# Nanobody substitutions against a Phycicoccus Fur family regulator

The target is a Fur family ferric uptake transcriptional regulator from Phycicoccus, possibly just one domain of it. The site is mostly loops, with some helix and strand, and mixes hydrophobic and charged side chains.

Target sequence: MNPAVGYLTHLADQEGVTPIHNHEPSFWLRARLVDLHSRWNTGRMLTCRHVLTQPGGVFITALWLPEVMVCTSCAVDALRLPAAADLTCDRCSAPDPKTRAVAVDEQGVIVTFGLCPDCYRREMPA

Starting nanobody (VHH): QVQLQESGGGLVQAGGSLRLSCAASGSTISFLIVGWYRQAPGKQREFVAISFLESARYAGSVKGRFTISRDNAKNTVYLQMNSLEPEDTAVYYCNVILGRVEYWGQGTQVTVSA

The two are predicted to dock like this:
Amino acid sequence: MNPAVGYLTHLADQEGVTPIHNHEPSFWLRARLVDLHSRWNTGRMLTCRHVLTQPGGVFITALWLPEVMVCTSCAVDALRLPAAADLTCDRCSAPDPKTRAVAVDEQGVIVTFGLCPDCYRREMPA
Amino acid sequence: QVQLQESGGGLVQAGGSLRLSCAASGSTISFLIVGWYRQAPGKQREFVAISFLESARYAGSVKGRFTISRDNAKNTVYLQMNSLEPEDTAVYYCNVILGRVEYWGQGTQVTVSA
Repeated sequence: MNPAVGYLTHLADQEGVTPIHNHEPSFWLRARLVDLHSRWNTGRMLTCRHVLTQPGGVFITALWLPEVMVCTSCAVDALRLPAAADLTCDRCSAPDPKTRAVAVDEQGVIVTFGLCPDCYRREMPA
Repeated sequence: QVQLQESGGGLVQAGGSLRLSCAASGSTISFLIVGWYRQAPGKQREFVAISFLESARYAGSVKGRFTISRDNAKNTVYLQMNSLEPEDTAVYYCNVILGRVEYWGQGTQVTVSA
């Protein structure tokens, strides 16, 4: 079983981060994931040491801080989870007080971001 | 709100060293991305160094000569600059990213004479 999926349950229960299942990601989300993969392949990511010492671990990045990848124990502080504190939608860039923190599993890496209600509806599975 | 205050700039001869400091207040910097940028007269502000937890990255022009570090107990970021060259002359700015917001200091002048 993919341990990142198990951690998504933890994020939902303990940090208020809503999982989105992205079997067919939107064009917007796909573009963001392509950019992340490009960053991951360059070897220029900023990480906690645990990413280097725990190769089978669950790692997390955020669309508001895509240069960073951390382990689960560093994520709350380093990414300031949940992402709702500044209430900015990562899809449309608008401030919205109902912005909610969401996450997807991208090949074992958890990608978290904030969505206003309109953008959340646009990213929901069909 | 984060406030940043740089210090440690000045005039130094080529080949010399300086250590810049950036004192932060308003938030602890332990888990934040911190960095140094510089701007020479008539040029765009350019990246110098960035640090996050145990990771650091440098511009190619300063790699091996400059070192970013931090003292979390003093909530302070440092830039150790060795083997300074006249081309390093610029105003140096520290930078902190908290969430989606970038905070900048007012800058400190570094002048390297031949």

Numbering is sequential along each chain and follows no antibody scheme. All structures and outcomes come from a prediction model, so real binding may differ. Every substitution is in the nanobody, and each trial is compared with the parent, the best design up to that point.

## Trial 1: I33L and F52V

I33L with F52V is predicted to destabilize the complex greatly. In the parent, I33 in CDR1 rests against target L46, L65, E67 and V68, while F52 in CDR2 covers L46, T47, V68, V70 and A78. The variant cannot be placed reliably. Reshaping both side chains may spoil their fit to this largely hydrophobic patch.

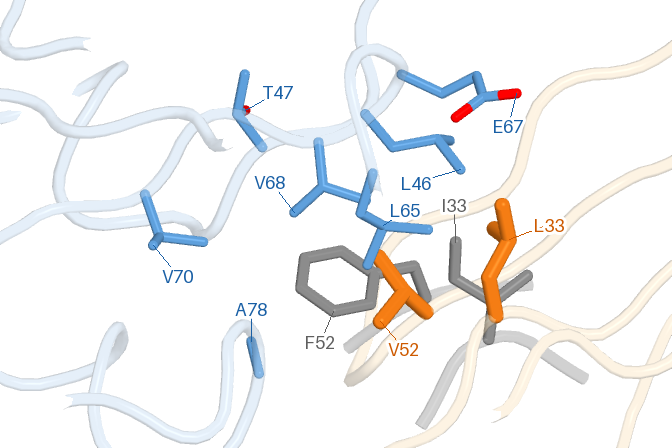
F52V and I33L near target L46, L65 and V68, with old side chains gray, new ones orange and target residues blue. Only one of the repeated predictions is pictured each time, with dashes for its possible hydrogen bonds; the text follows the consensus of the predictions, so the two can differ.

## Trial 2: F31R and L53V

The calculation strongly disfavors F31R with L53V. The parent's F31 lies against target D77 and A78, and L53 meets C48. Arginine could in principle pair with D77, but no dependable binding geometry emerges, so the cost cannot be traced to either substitution.

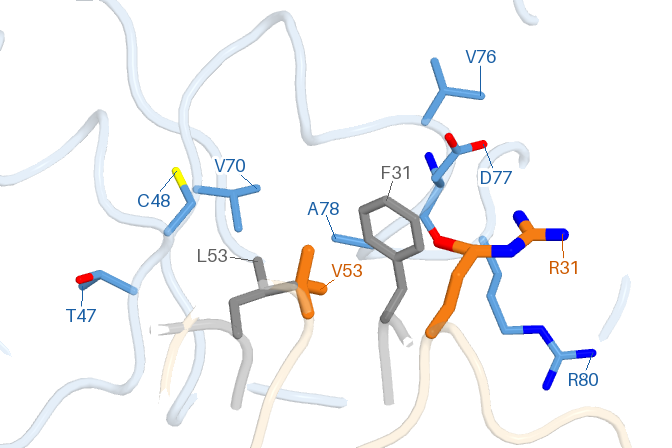
F31R and L53V with target C48, D77 and A78.

## Trial 3: F31K, L53V, S55T and R100V

Together, F31K, L53V, S55T and R100V are computed to be highly unfavorable. The parent's S55 hydrogen bonds to the target T47 backbone, and R100 in CDR3 lies along W64 and T88, forming salt bridges with D86 and D90. Valine cannot supply those bridges, though with several changes and an uncertain placement this is only one possible cause.

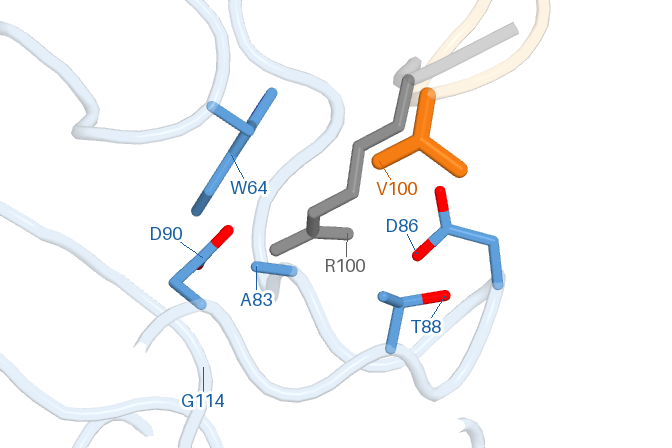
R100V laid onto the parent's pose, near target W64, D86 and D90.

## Trial 4: I50F, F52W, L98Q and R100H

A large destabilization is predicted for I50F, F52W, L98Q and R100H. The parent's I50 and F52 both touch target L46, L98 meets R80, and R100 reaches the acidic loop. The model finds no convincing arrangement for the variant. Two enlarged side chains might crowd L46, but the CDR3 changes cannot be separated out.

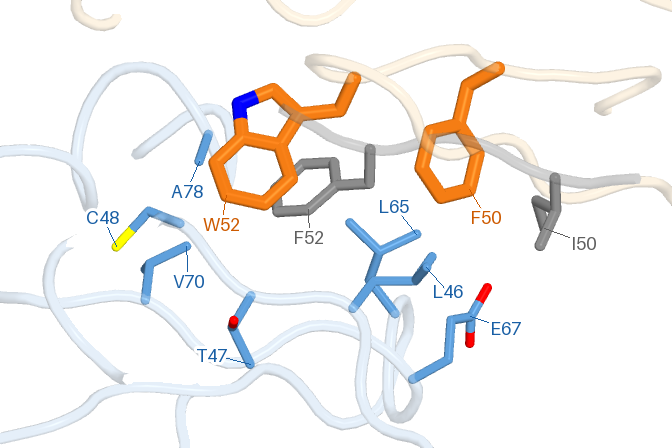
F52W and I50F around target L46, T47 and V70.

## Trial 5: I50V and I97K

I50V with I97K is predicted to stabilize the complex. V50 keeps the contact with target L46. Where I97 only grazed target L65 and E67, K97 lays its hydrocarbon stem against L65 and forms a salt bridge with E67. That pairing is the likelier source of the gain, although it is not tested alone. Both substitutions carry forward.

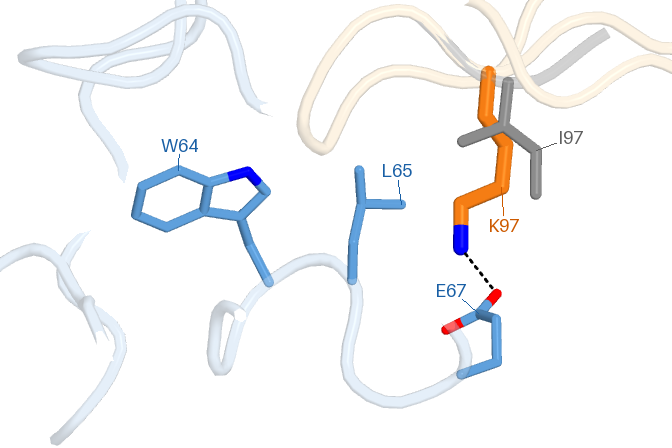
I97K beside target W64, L65 and E67.

## Trial 6: F52Y and K97R

F52Y with K97R is strongly disfavored by the calculation. R97 preserves the lysine's contacts with target L65 and E67. Y52 keeps most of the phenylalanine's contacts but loses A78, and the binder's L98 shifts from target R80 to P82. The added hydroxyl may suit the hydrophobic patch poorly, but these modest changes do not explain so large a penalty.

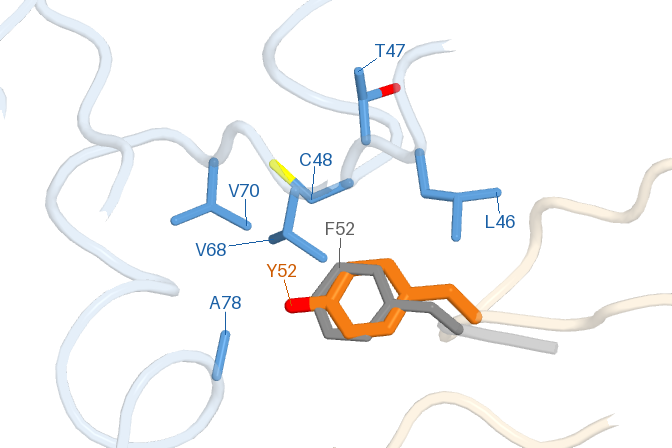
F52Y among target L46, V68, V70 and A78.

## Trial 7: L32D and A56S

The pair L32D and A56S is computed to be favorable. L32 had no consistent partner, whereas D32 forms a salt bridge with target R80. The binder's T28 also gains a backbone hydrogen bond to R80, while F31 loses A78. Position 56 makes no lasting contact before or after, so the new charge pair probably drives the gain. Both substitutions join the parent.

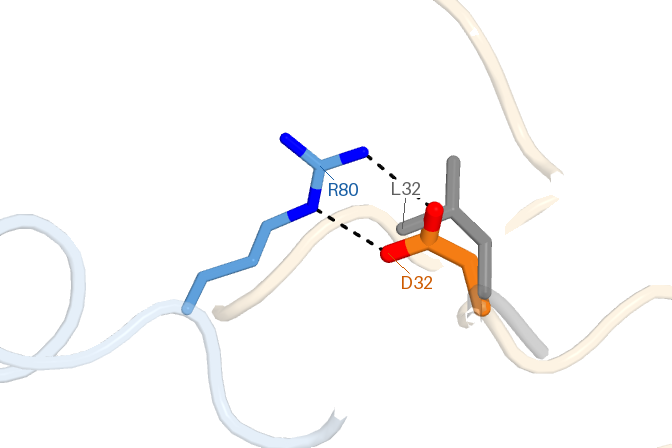
L32D beside target R80.

## Trial 8: T28S, S30E, I33R and F52I

The calculation favors T28S, S30E, I33R and F52I together. R33 gives up the isoleucine's contacts with target L46 and V68, stays against L65 and takes over the E67 salt bridge from K97, which now hydrogen bonds to the target W64 backbone. I52 covers less than phenylalanine but retains L46 and V68.

S28 loses the hydrogen bond to target R80, E30 has no steady partner, and L98 moves from R80 to P82. The rearranged polar contacts plausibly outweigh the lost packing, though no single substitution can be credited. All four carry forward.

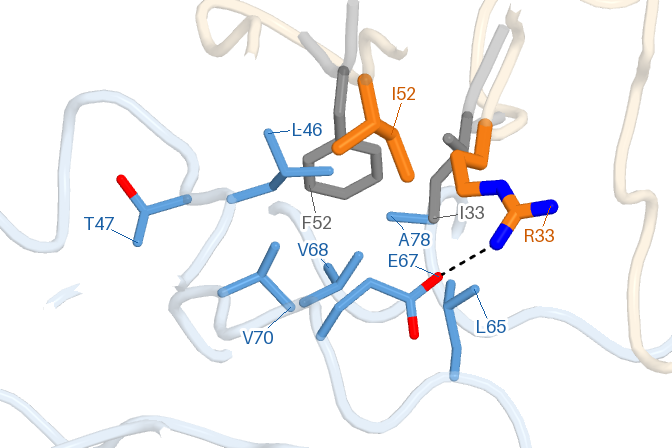
F52I and I33R near target L46, L65, E67 and V68.

## Trial 9: F31Y, D32Y, S55T and R100G

F31Y, D32Y, S55T and R100G are predicted to destabilize the complex severely, and the variant has no trustworthy docked position. Tyrosine at 32 removes the charge facing target R80, and glycine at 100 removes the side chain spanning W64, L81 and D90. Either loss could matter, as could changes beside target D77 and T47.

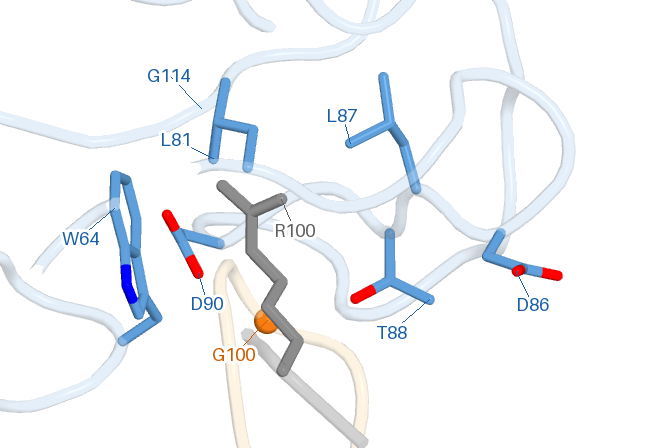
R100G near target W64, L81, T88 and D90.

## Trial 10: D32L and R33I

Restoring the starting residues with D32L and R33I is computed to be very unfavorable. L32 loses the salt bridge to target R80. I33 regains V68 but cannot pair with E67, and K97 resumes that bridge while losing its hydrogen bond to W64. The charged CDR1 pair therefore appears valuable as a unit, and the recovered contacts do not replace it.

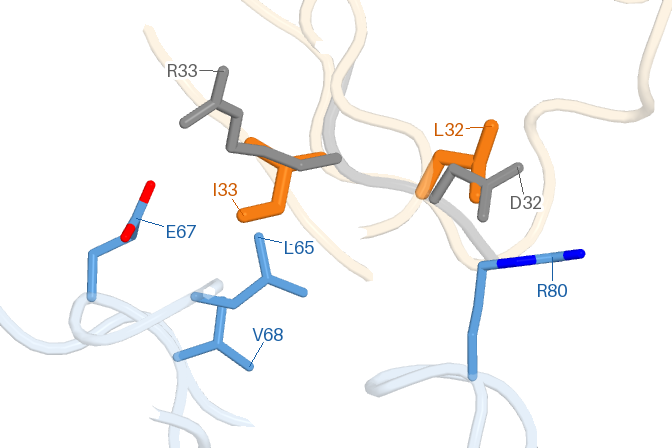
R33I and D32L with target L65, E67, V68 and R80.

## Trial 11: F31V, I52V, R57E and L98E

F31V, I52V, R57E and L98E are disfavored by the calculation. The valines still touch target D77 (from 31) and L46 and V68 (from 52). E57 removes a like-charge encounter with target R44 and meets L46, while E98 trades P82 for a salt bridge with R80. The charge changes look helpful, so the contacts give no clear explanation. The smaller side chains may simply fill the interface less well.

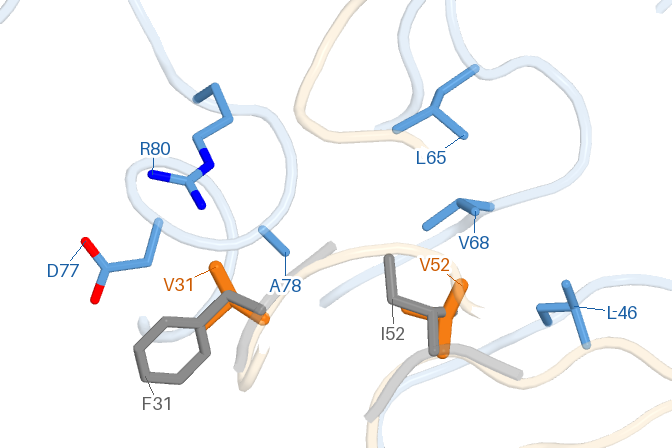
I52V and F31V near target L46, V68 and D77.

## Trial 12: I52F, S56T, L98Q and V101G

Predicted stability is essentially unchanged by I52F, S56T, L98Q and V101G. F52 recovers target T47, V70 and A78, Q98 moves to R80, and neither T56 nor G101 holds a contact. K97 again exchanges its W64 hydrogen bond for the E67 bridge. The broader footprint at 52 brings no net gain in this combination, and the parent stays.

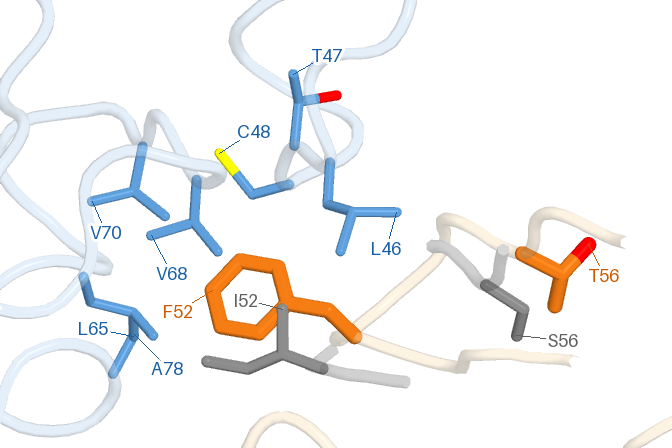
I52F and S56T near target L46, T47, V70 and A78.

## Trial 13: V50S, S56D, G99S and V101L

The calculation heavily disfavors V50S, S56D, G99S and V101L. S50 only brushes target L46, as does D56, and L101 remains without a partner. S99 gains a hydrogen bond to target D86, but R33 loses L65, and E54 and K97 lose their hydrogen bonds to the R49 and W64 backbones. Poorer cover of L46, or a CDR3 loop that needs glycine's flexibility, could be responsible.

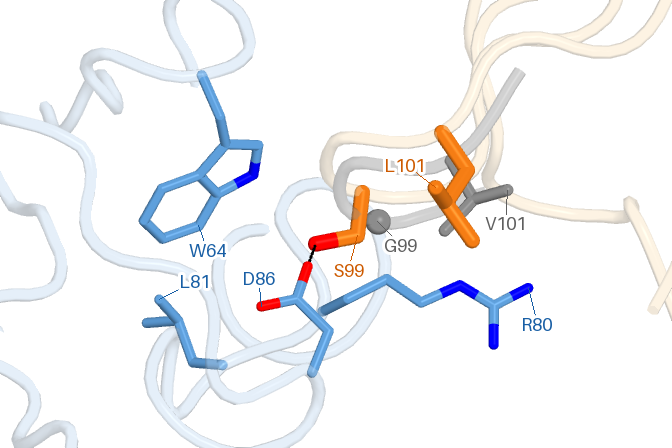
G99S and V101L near target W64, R80, L81 and D86.

## Trial 14: F31Y and R100H

F31Y with R100H is computed to be roughly neutral. Y31 keeps the contact with target D77. H100 loses L81 and D86 but stays against W64 and hydrogen bonds to the T88 backbone and to D90, while the binder's E54 gains a salt bridge with R49. Hydrogen bonding can apparently stand in for the arginine's salt bridge here. The parent is retained.

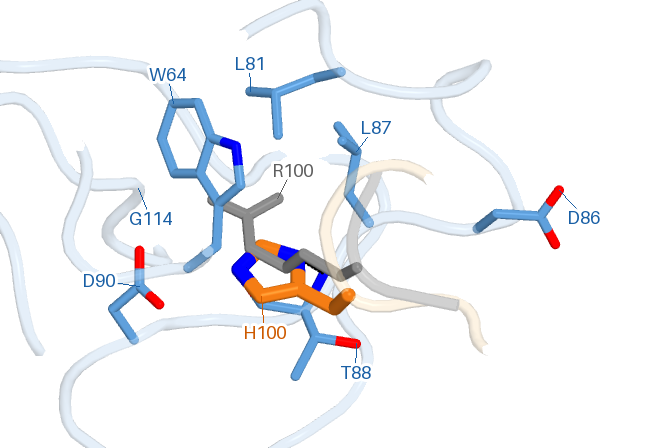
R100H among target W64, D86, T88 and D90.

## Trial 15: R33S and K97G

R33S with K97G is predicted to destabilize the complex sharply, leaving no credible binding mode. In the parent, both long basic side chains touch target L65, with R33 bridging to E67 and K97 bonding to the W64 backbone. Serine and glycine offer neither the reach nor the charge, which probably leaves this patch unengaged.

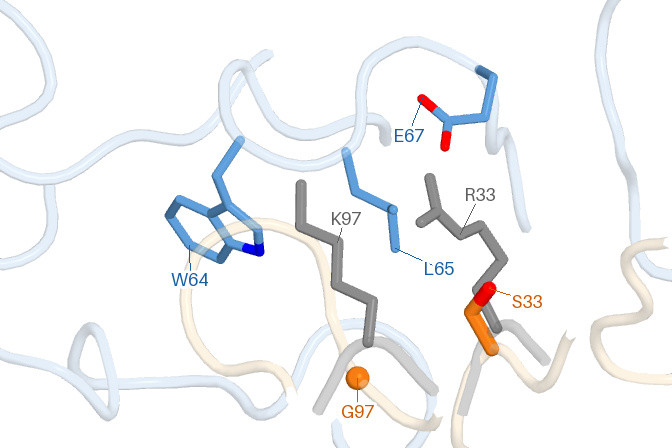
R33S and K97G facing target W64, L65 and E67.

## Trial 16: D32P and L98Q

D32P with L98Q is computed to be strongly unfavorable, and the nanobody's position becomes uncertain. The parent's D32 pairs with target R80, and L98 touches P82. Since Q98 was tolerated in the trial 12 combination, proline is the stronger suspect: it removes the charge and constrains the CDR1 backbone.

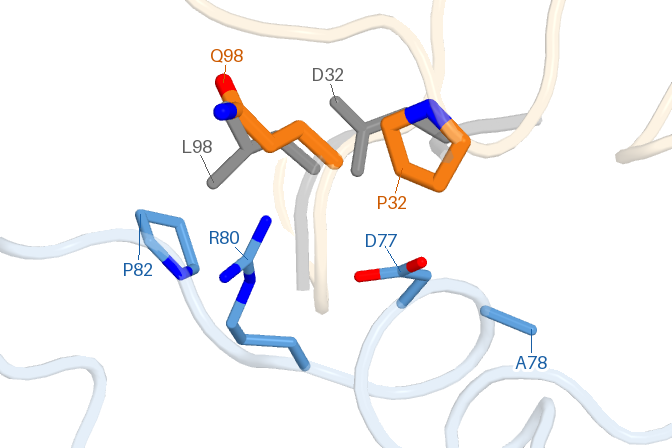
D32P and L98Q near target R80 and P82.

## Trial 17: R33D and E54V

A major loss of stability is predicted for R33D with E54V, with no reliable complex to inspect. Aspartate would put a negative charge where R33 paired with target E67, while valine removes the carboxylate beside target R49, whose backbone E54 hydrogen bonded. Both changes plausibly contribute.

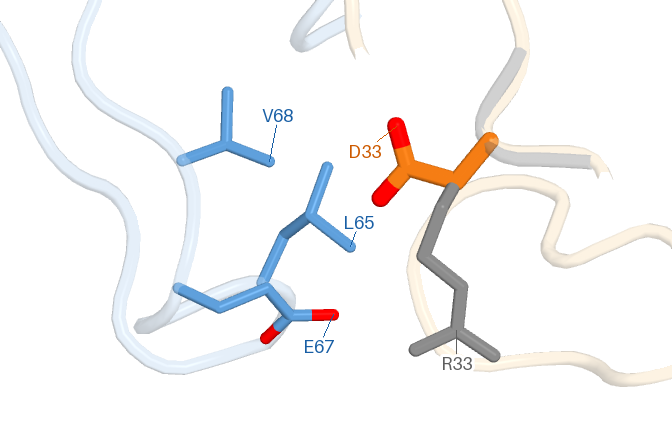
R33D laid onto the parent's pose, near target L65, E67 and V68.

## Trial 18: R33K, I52P, L98D and R100H

R33K, I52P, L98D and R100H are strongly disfavored, and the model cannot settle on a placement. K33 keeps the charge that faced target E67, and H100 was tolerated in trial 14. Proline may distort CDR2 where I52 met target L46 and V68, and aspartate may suit P82 less than leucine does, but the cause is unresolved.

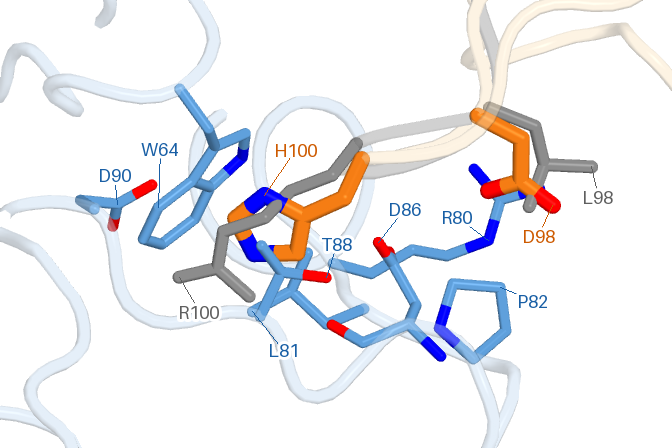
R100H and L98D laid onto the parent's pose, near target W64, P82 and D90.

## The resulting design

The best design comes from trial 8 and carries T28S, S30E, L32D, I33R, I50V, F52I, A56S and I97K. The calculation favors it greatly over the start and models its interface with confidence.

Final sequence: QVQLQESGGGLVQAGGSLRLSCAASGSSIEFDRVGWYRQAPGKQREFVAVSILESSRYAGSVKGRFTISRDNAKNTVYLQMNSLEPEDTAVYYCNVKLGRVEYWGQGTQVTVSA

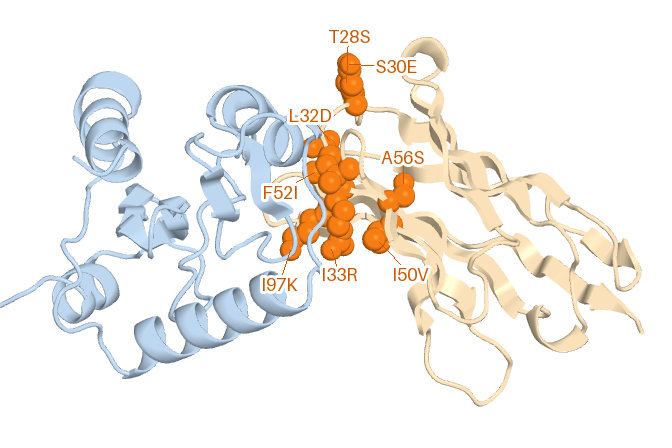
The final complex, with the target pale blue, the binder pale orange and side chains that differ from the start as orange spheres.

## What this target wants from a binder

The predictions favor complementary charges around a hydrophobic patch: aspartate at binder position 32 for target R80, arginine at 33 for E67, and lysine at 97 beside L65 and the W64 backbone. Position 100 appears to need a sizable hydrogen bond donor for target T88 and D90, with arginine and histidine both accommodated.

In CDR2, the favored designs cover target L46 and V68 with valine at 50 and isoleucine or phenylalanine at 52. They retain L53 against target C48 and C74, and E54 and S55 for the R49 and T47 backbones. In CDR1, an aromatic ring at 31 sits against target D77.

The calculations argue against stripping or reversing the charges at 32, 33 and 97, placing proline at 32 or 52, introducing a basic residue at 31, or putting polar groups on the hydrophobic patch. These warnings all come from combined substitutions, so each is an inference about an individual position.